Biochemist: How does a nanobody grip a sheet where greasy leucines and aromatic rings lie beside arginines and lysines? That is the problem at this site on a YwqK family antitoxin, from an Actinomycetes toxin-antitoxin system.

The target is: MAEEYFKDGTVSGVGEYLDGERHGPWTFYFKNGSVKARGSYDSGQLDGEWIWHREAGGLLQQGAFVDGLQHGRWQRWHDTGNRLDDGFFERGKKSGEWVTYDKAGVEAKRKVYR

The starting nanobody is: QLQLVETGGGLVKPGGSLRLSCVVSGFEVFGYGMAWVRQAPGKELEWVSSIYGLEGKIYYEDSVKGRFTISTDNAKNTLYLQMSSLKPEDTAVYYCARLPLAPIGRRYWGQGTQVTVSS

Folding the sequences together gives this model.
Amino acid sequence: MAEEYFKDGTVSGVGEYLDGERHGPWTFYFKNGSVKARGSYDSGQLDGEWIWHREAGGLLQQGAFVDGLQHGRWQRWHDTGNRLDDGFFERGKKSGEWVTYDKAGVEAKRKVYR
Amino acid sequence: QLQLVETGGGLVKPGGSLRLSCVVSGFEVFGYGMAWVRQAPGKELEWVSSIYGLEGKIYYEDSVKGRFTISTDNAKNTLYLQMSSLKPEDTAVYYCARLPLAPIGRRYWGQGTQVTVSS
């Protein structure tokens, strides 16, 4: 396992390299040591399922990448912990129905992307 | 195809104001970290300000705090930089950028807009 560091010397990330590129599972941290993001790289590109956290705790967003592009179901959350939106990407572009919620968790908007 | 287009640059006297705009197509600015960076003649690129819509965070380089304001209009999918109290050292080409979602990832850049601050 290789480590990356913030300027002050605390660990900012942990994972492996292959041929000078990030490859396989990686975990990234806020300066306070809590997990910021976790997922995988394929030769320097974001690949597969990724999860991001807010610094104060809780989820920020979650979804997958194919060929370095957002793909499949994506979900994001407000700082209250309630869902913010939910929908799909196809190769980096929003697709299908997206639902957006206010901070109280009440549906606020629906939009269909082609 | 992602596109970022900066406008609003020009010649302004010291102490003046300008508002830069970056119209974005191909993605929604709210979901990504967005930044203004600048390059003065003969100098390296310098980060100016960032806004993370989803996280709700805004950051400024120390030399521009209190003078510059970064913002977005999500309905117009546009990033702004309101510059006031401009100084000759603010003279640069200003670029709009989409920041990567994780520490290594592709950044996307606009073509830049020239800001010149002189008497």
């Amino acid at each position: 396992m290789a480590e990356e560091y913030f300027k002050d010397g605390t660990v900012s990330g942990v994972g492996e390299y292959l041929d000078g590129e990030r490859h396989g599972p990686w975990t990234f941290y806020f300066k306070n040591g809590s997990v910021k993001a976790r997922g995988s790289y394929d030769s320097g590109q974001l690949d597969g399922e990724w999860i991001w956290h807010r610094e104060a705790g809780g989820l920020l967003q979650q979804g997958a990448f194919v060929d370095g592009l957002q793909h499949g179901r994506w979900q994001r959350w407000h700082d209250t912990g309630n869902r913010l939106d939910d929908g799909f990407f196809e190769r980096g572009k929003k697709s299908g129905e997206w639902v957006t919620y206010d901070k109280a968790g009440v549906e606020a908007k629906r939009k269909v992307y082609r | 195809q992602l596109q970022l287009v900066e406008t609003g640059g020009g010649l302004v006297k010291p102490g003046g104001s300008l508002r830069l705009s970056c119209v974005v197509s191909g993605f929604e600015v709210f979901g990504y970290g967005m930044a203004w960076v600048r390059q003065a003649p003969g100098k390296e690129l310098e980060w100016v300000s960032s806004i993370y819509g989803l996280e709700g965070k805004i950051y400024y380089e120390d030399s521009v705090k209190g003078r510059f304001t970064i913002s977005t209009d999500n309905a117009k999918n546009t990033l702004y930089l309101q510059m006031s109290s401009l100084k000759p050292e603010d003279t640069a080409v200003y670029y709009c950028a989409r920041l990567p979602l994780a520490p290594i990832g592709r950044r996307y850049w606009g073509q830049g807009t020239q800001v010149t601050v002189s008497s």

Structural biologist: It has to cover nonpolar surface without stranding charges away from water. Every structure and binding outcome here comes from computational prediction, not measurement. Numbering runs sequentially along each chain rather than by an antibody scheme, and each step is compared with the baseline, the best design so far.

Biochemist: What happens with Ile104 to Phe, in the binder's CDR3?

Structural biologist: It ties with the baseline in silico. The ring rests against target Arg22 as isoleucine does, and binder Arg106 gains a hydrogen bond to the backbone of target Asp67. Only improvements carry forward, so isoleucine stays.

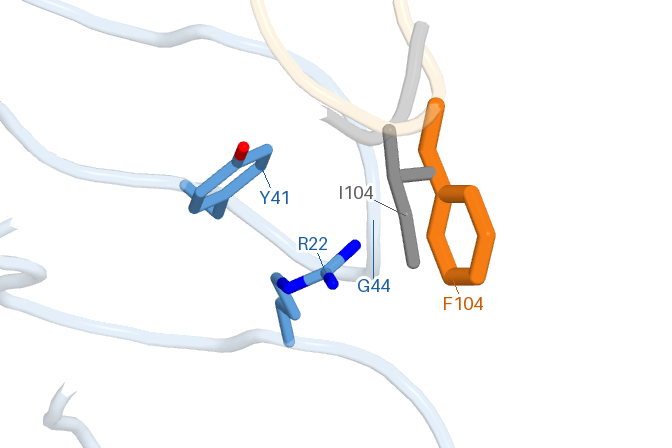
Ile104 to Phe near target Arg22, Tyr41 and Gly44, with the old side chain gray, the new one orange and target residues blue. Only one of the repeated predictions is pictured each time, with dashes for its possible hydrogen bonds; the description keeps to bonds found in a majority of the models.

Biochemist: And Ile104 to Ser?

Structural biologist: That underperforms badly in silico. A small polar group replaces the hydrocarbon lying against target Arg22, and no reliable binding arrangement emerges, so there are no new contacts to interpret.

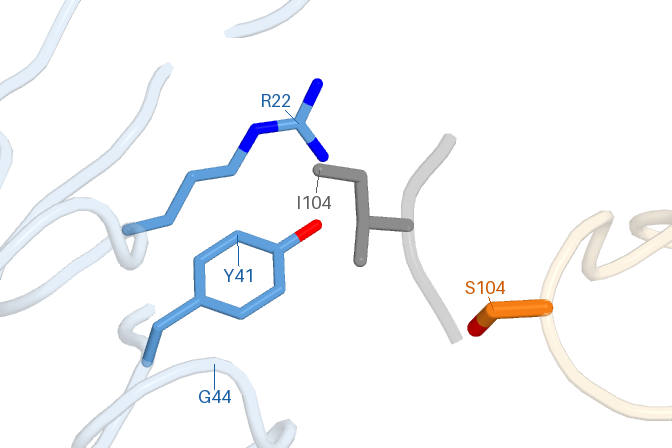
Ile104 to Ser, overlaid on the earlier pose, near target Arg22, Tyr41 and Gly44.

Biochemist: What about Ile104 to Trp?

Structural biologist: The prediction is essentially unchanged. The indole keeps the contact with target Arg22 and also reaches Tyr17 and Glu21, but covering more surface brings no evident benefit.

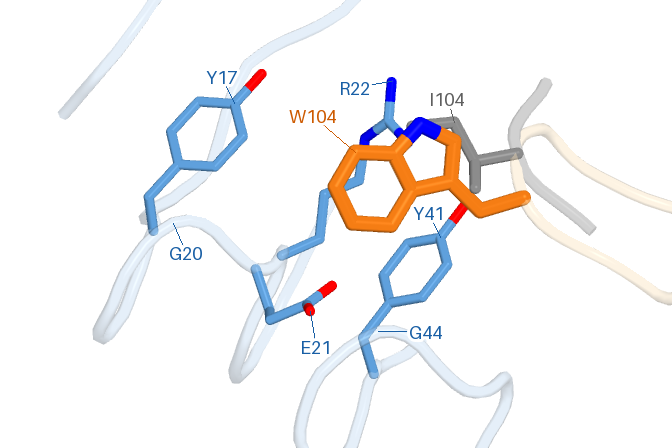
Ile104 to Trp with target Tyr17, Glu21 and Arg22.

Biochemist: In CDR2, how does Leu54 to Phe fare?

Structural biologist: In silico it underperforms by a wide margin. Leucine nestles against target Leu60, Gln61 and Arg76 and makes a backbone hydrogen bond to target Arg54. The variant cannot be placed with confidence; perhaps the rigid ring fits poorly in this design.

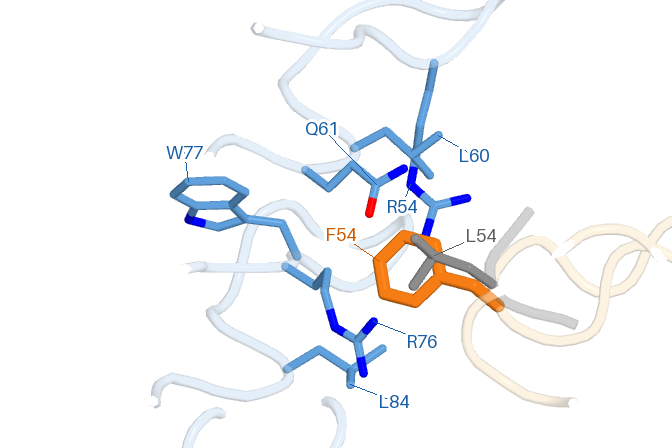
Leu54 to Phe, overlaid on the earlier pose, among target Arg54, Leu60, Gln61 and Arg76.

Biochemist: And next door, Glu55 to Met?

Structural biologist: It also underperforms heavily in silico. Glutamate lies against target Leu60, which might seem to suit a nonpolar replacement, yet methionine yields no dependable complex. That contact alone doesn't explain the loss.

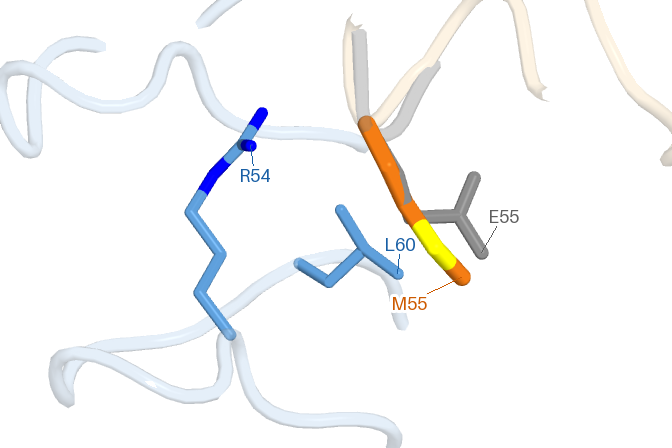
Glu55 to Met, overlaid on the earlier pose, beside target Arg54 and Leu60.

Biochemist: What does Tyr32 to Arg do in CDR1?

Structural biologist: The mutation greatly underperforms in silico. Tyrosine both leans on target Gln70 and hydrogen-bonds to it, whereas the arginine variant has no trustworthy placement. Losing the ring or adding positive charge near a basic surface could be responsible.

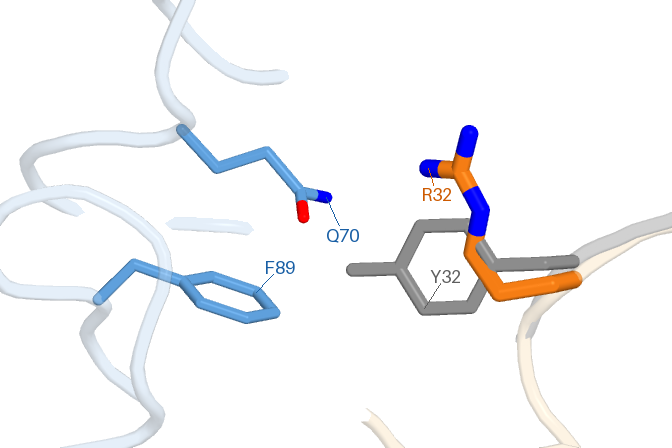
Tyr32 to Arg, overlaid on the earlier pose, with target Gln70 and Phe89.

Biochemist: How about the binder's Phe30 to Trp?

Structural biologist: It underperforms severely in silico. Phenylalanine makes a nonpolar contact with target Leu84, and with tryptophan the docking becomes uncertain. The larger indole may be the wrong shape for that spot.

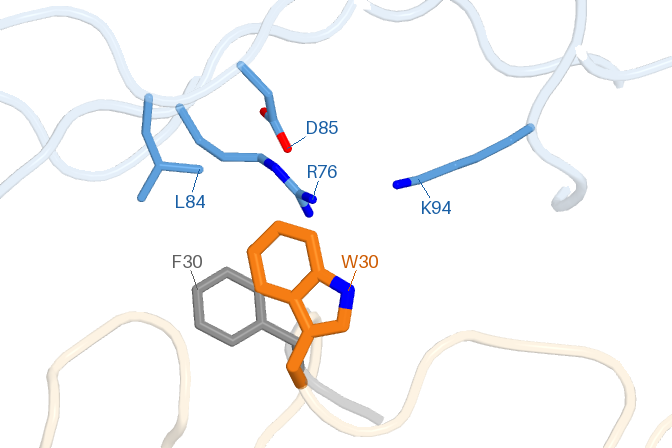
Phe30 to Trp, overlaid on the earlier pose, near target Arg76, Leu84 and Lys94.

Biochemist: Back in CDR3, what comes of Ala102 to Val?

Structural biologist: Valine outperforms alanine in silico and joins the baseline. Alanine touches target Leu46 and Trp50; valine touches target Phe28 and Trp50, plausibly filling this hydrophobic patch better with its two extra methyl groups.

The whole binder shifts too. Its Leu101 meets target Trp52, its Pro103 meets target Phe6, and its Glu28 forms a salt bridge with target Arg76. In exchange, Glu28 loses a hydrogen bond to target Tyr113, and binder Tyr32 lets go of target Gln70.

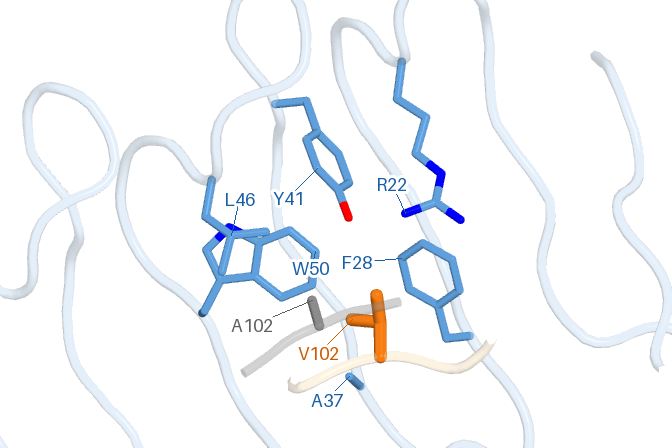
Ala102 to Val among target Phe28, Leu46 and Trp50.

Biochemist: With valine in place, what about Gly31 to Arg in CDR1?

Structural biologist: It underperforms sharply in silico. Glycine only grazes target Gln61 and Arg76, and arginine leaves no convincing bound model. A long cationic side chain probably crowds or repels Arg76.

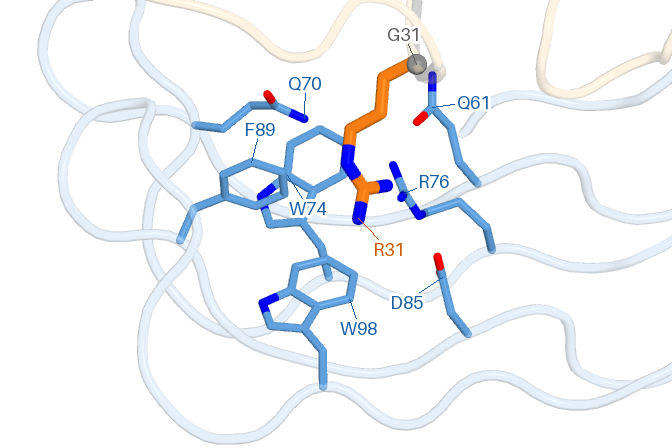
Gly31 to Arg, overlaid on the earlier pose, near target Gln61, Arg76 and Asp85.

Biochemist: And Gly31 to Asp?

Structural biologist: This step outperforms the baseline in silico and is carried forward. Where glycine offers almost nothing, aspartate forms salt bridges with target Arg76 and Lys94. Taken with the arginine result, that suggests the position rewards negative charge.

Binder Glu28 gives up its bridge to Arg76 and settles against target Tyr113, restoring that hydrogen bond. Binder Tyr32 again hydrogen-bonds to target Gln70, while binder Pro103 leaves target Phe6 and Ser12.

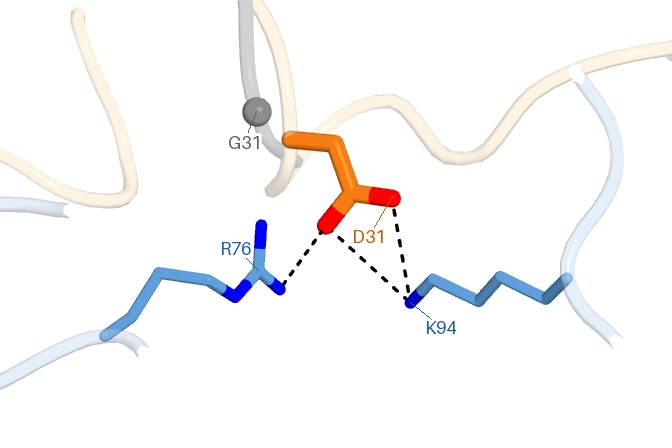
Gly31 to Asp with target Arg76 and Lys94.

Biochemist: What is the effect of Glu28 to Asp, in the same loop?

Structural biologist: It comes out level in silico, so glutamate remains. The shorter acid loses the close packing against target Lys94 and Tyr113 but keeps the salt bridge and hydrogen bond to them, which seem to matter more.

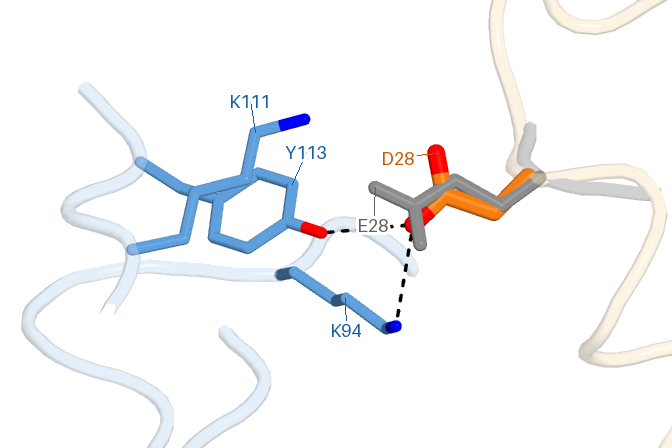
Glu28 to Asp beside target Lys94, Lys111 and Tyr113.

Biochemist: And Glu28 to Val?

Structural biologist: Valine underperforms in silico. It still touches target Lys94, but can neither pair with its charge nor hydrogen-bond to target Tyr113. The two mutations together point to the carboxylate as the useful part.

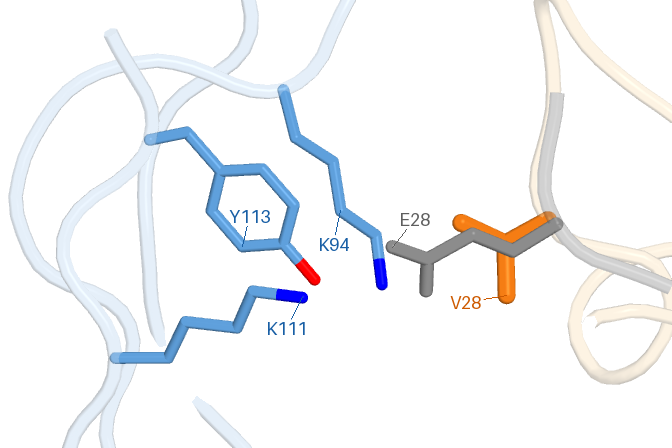
Glu28 to Val beside target Lys94, Lys111 and Tyr113.

Biochemist: How does the binder's Glu55 to Tyr do?

Structural biologist: By a large margin, it underperforms in silico. Tyrosine retains the contact with target Leu60 and a backbone hydrogen bond to target Arg54, and adds the target's Phe30. Elsewhere, binder Glu28 loses its packing against target Lys94, and binder Leu101 against target Trp52. Since methionine also fares poorly, the negative charge may matter, although no salt bridge shows why.

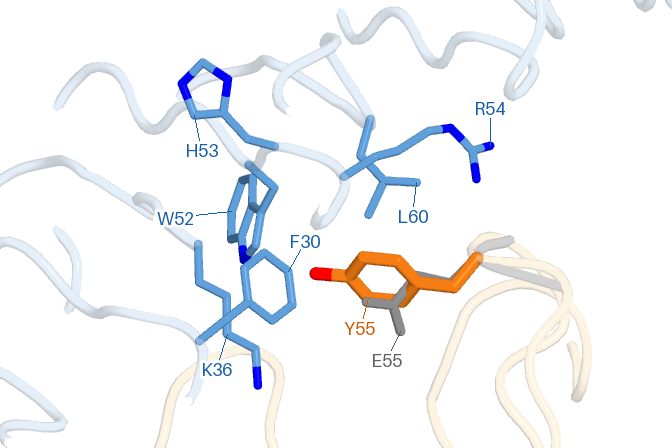
Glu55 to Tyr with target Phe30, Arg54 and Leu60.

Biochemist: What about Ile104 to Tyr?

Structural biologist: It makes no appreciable difference in silico and is set aside. In this baseline, isoleucine makes a backbone hydrogen bond to target Arg22; tyrosine merely brushes target Glu4 and Arg22, so that bond looks dispensable.

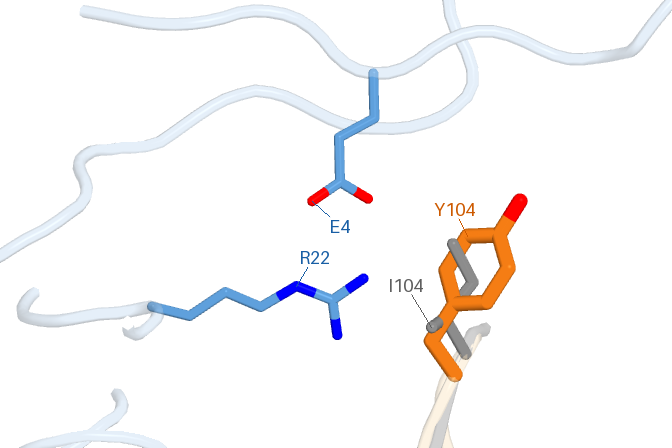
Ile104 to Tyr near target Glu4 and Arg22.

Biochemist: How does Leu54 to Phe behave now that the binder has Val102 and Asp31?

Structural biologist: Here it roughly matches the baseline in silico, and leucine stays. The ring contacts the same target Leu60, Gln61 and Arg76, without the backbone bond to target Arg54. Binder Tyr32 gains packing against target Gln70, while binder Phe30 and Leu101 part from target Leu84 and Trp52, respectively. A mutation's cost evidently depends on the surrounding design.

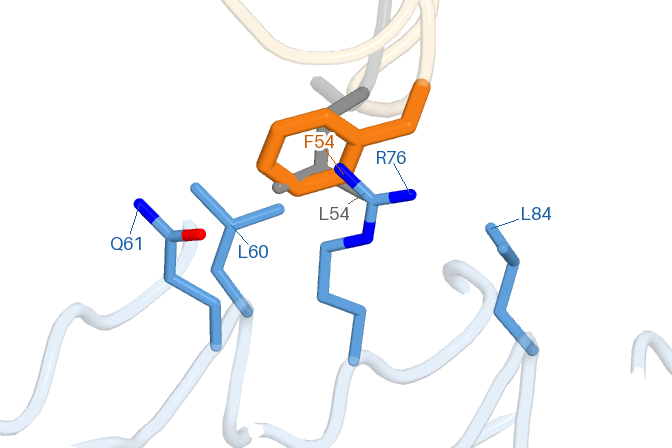
Leu54 to Phe among target Leu60, Gln61, Arg76 and Leu84.

Biochemist: And the binder's Phe30 to Ser?

Structural biologist: Serine underperforms drastically in silico. The ring that covers target Leu84 is gone, and the prediction finds no settled arrangement. With tryptophan also disfavored, the position seems to want a hydrophobic group of about phenylalanine's size.

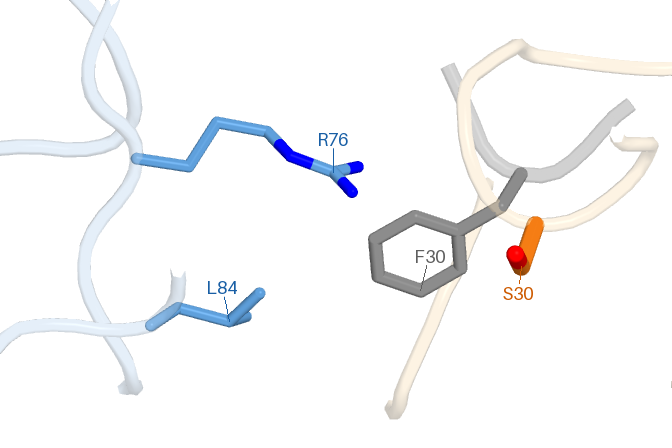
Phe30 to Ser, overlaid on the earlier pose, near target Arg76 and Leu84.

Biochemist: What does Ile104 to Gly give?

Structural biologist: It outperforms in silico and becomes the baseline. Glycine only skims target Arg22, Gly44 and Leu46, and the backbone bonds from binder positions 103 and 104 to Arg22 disappear. Binder Tyr32 and Leu101 both gain packing against target Gln70. Meanwhile binder Glu28 no longer presses against target Lys94 and Tyr113, and binder Asp31 approaches the like charge of target Asp85.

Glycine's backbone freedom may let the loop seat better. Still, the contacts don't explain why glycine helps and aromatics are neutral while serine, in the starting design, does so poorly.

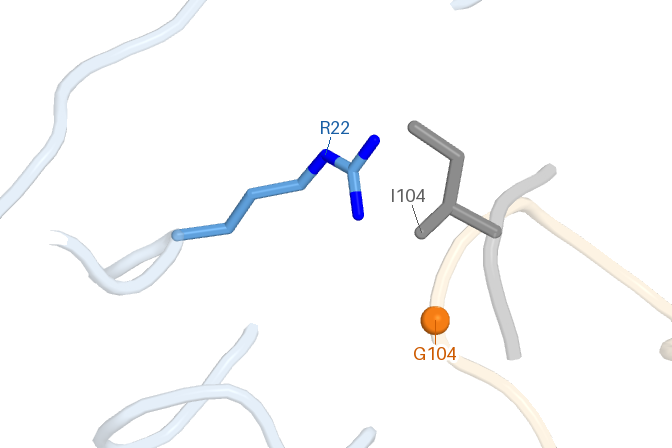
Ile104 to Gly near target Arg22, with the old binder overlaid on the new pose.

Biochemist: And Leu54 to Phe alongside Gly104?

Structural biologist: In this setting it underperforms in silico. The ring adds target Leu84 to leucine's packing partners, and binder Asp31 lies closer against target Arg76, but the backbone bond to target Arg54 is lost again. That bond cannot be the whole explanation, since the tied variant lacks it too. Phenylalanine beats leucine in none of these backgrounds.

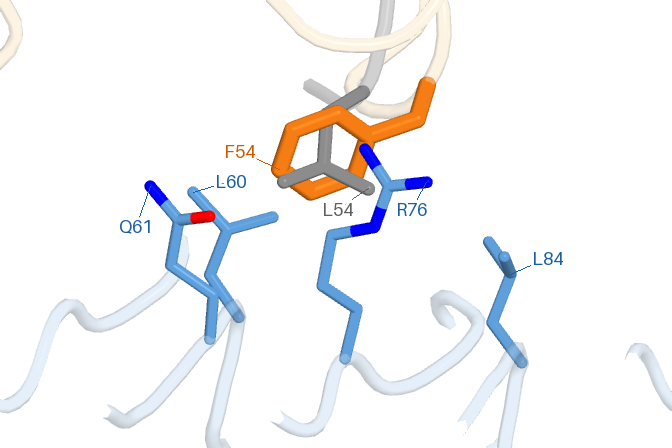
Leu54 to Phe with target Leu60, Gln61, Arg76 and Leu84.

Biochemist: What happens with Leu101 to Phe in CDR3?

Structural biologist: The two are about even in silico, so leucine is retained. Both sit against target Trp52, Phe65 and Gln70; the ring adds target Gln61 but loses the backbone hydrogen bond to Trp52. Binder Glu28 regains packing against target Tyr113 as binder Val102 loses Trp52, so gains and losses may cancel.

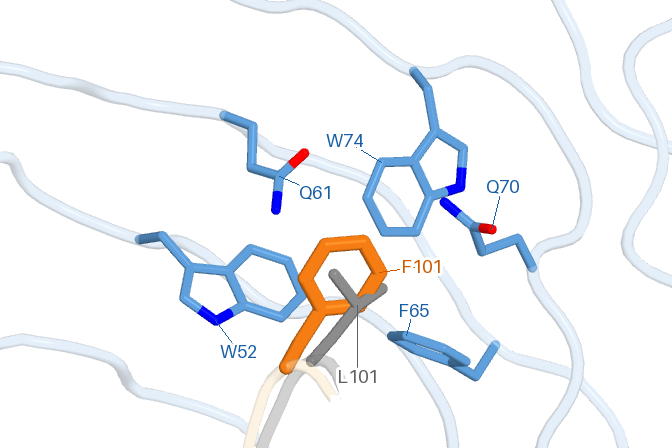
Leu101 to Phe among target Trp52, Gln61, Phe65 and Gln70.

Biochemist: Which design ranks highest overall?

Structural biologist: The one combining Ala102 to Val, Gly31 to Asp and Ile104 to Gly. It far outperforms the starting nanobody in silico, and its interface is predicted with confidence.

Its sequence is: QLQLVETGGGLVKPGGSLRLSCVVSGFEVFDYGMAWVRQAPGKELEWVSSIYGLEGKIYYEDSVKGRFTISTDNAKNTLYLQMSSLKPEDTAVYYCARLPLVPGGRRYWGQGTQVTVSS

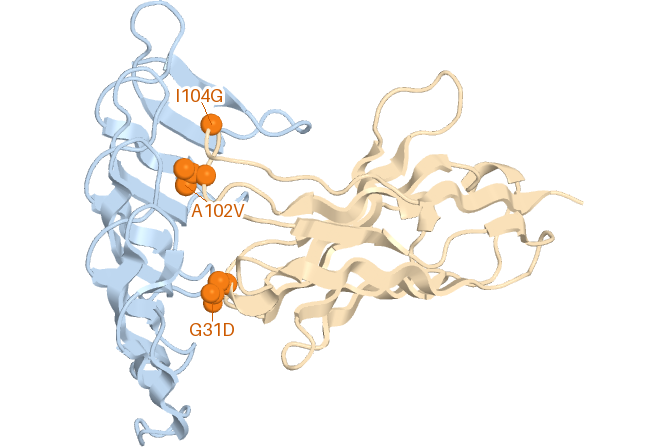
The whole final complex, with the target pale blue, the binder pale orange and side chains that differ from the start as orange spheres.

Biochemist: So what does this target want from a binder?

Structural biologist: The predictions favor acids in CDR1 facing the basic patch: Asp31 for target Arg76 and Lys94, and a carboxylate at 28, where glutamate reaches target Lys94, Lys111 and Tyr113. Beside them, they favor binder Phe30 on target Leu84 and binder Tyr32 on target Gln70. In CDR2 they prefer Leu54 and Glu55, both against target Leu60.

In CDR3 they favor hydrophobic side chains over the aromatic patch: leucine or phenylalanine at 101 against target Trp52 and Phe65, and valine at 102 among target Phe28, Leu46, Trp50 and Trp52. Glycine does best at 104. Binder Pro103 contacts target Phe28 and Tyr41, and binder Arg106 contacts target Asp67 and Leu69, though no step tests either.

On the binder, the predictions argue against arginine at 31 or 32, removing the acid at 28 or 55, resizing Phe30, phenylalanine at 54 and serine at 104. Matching charge and shape appears to count for more than adding bulk.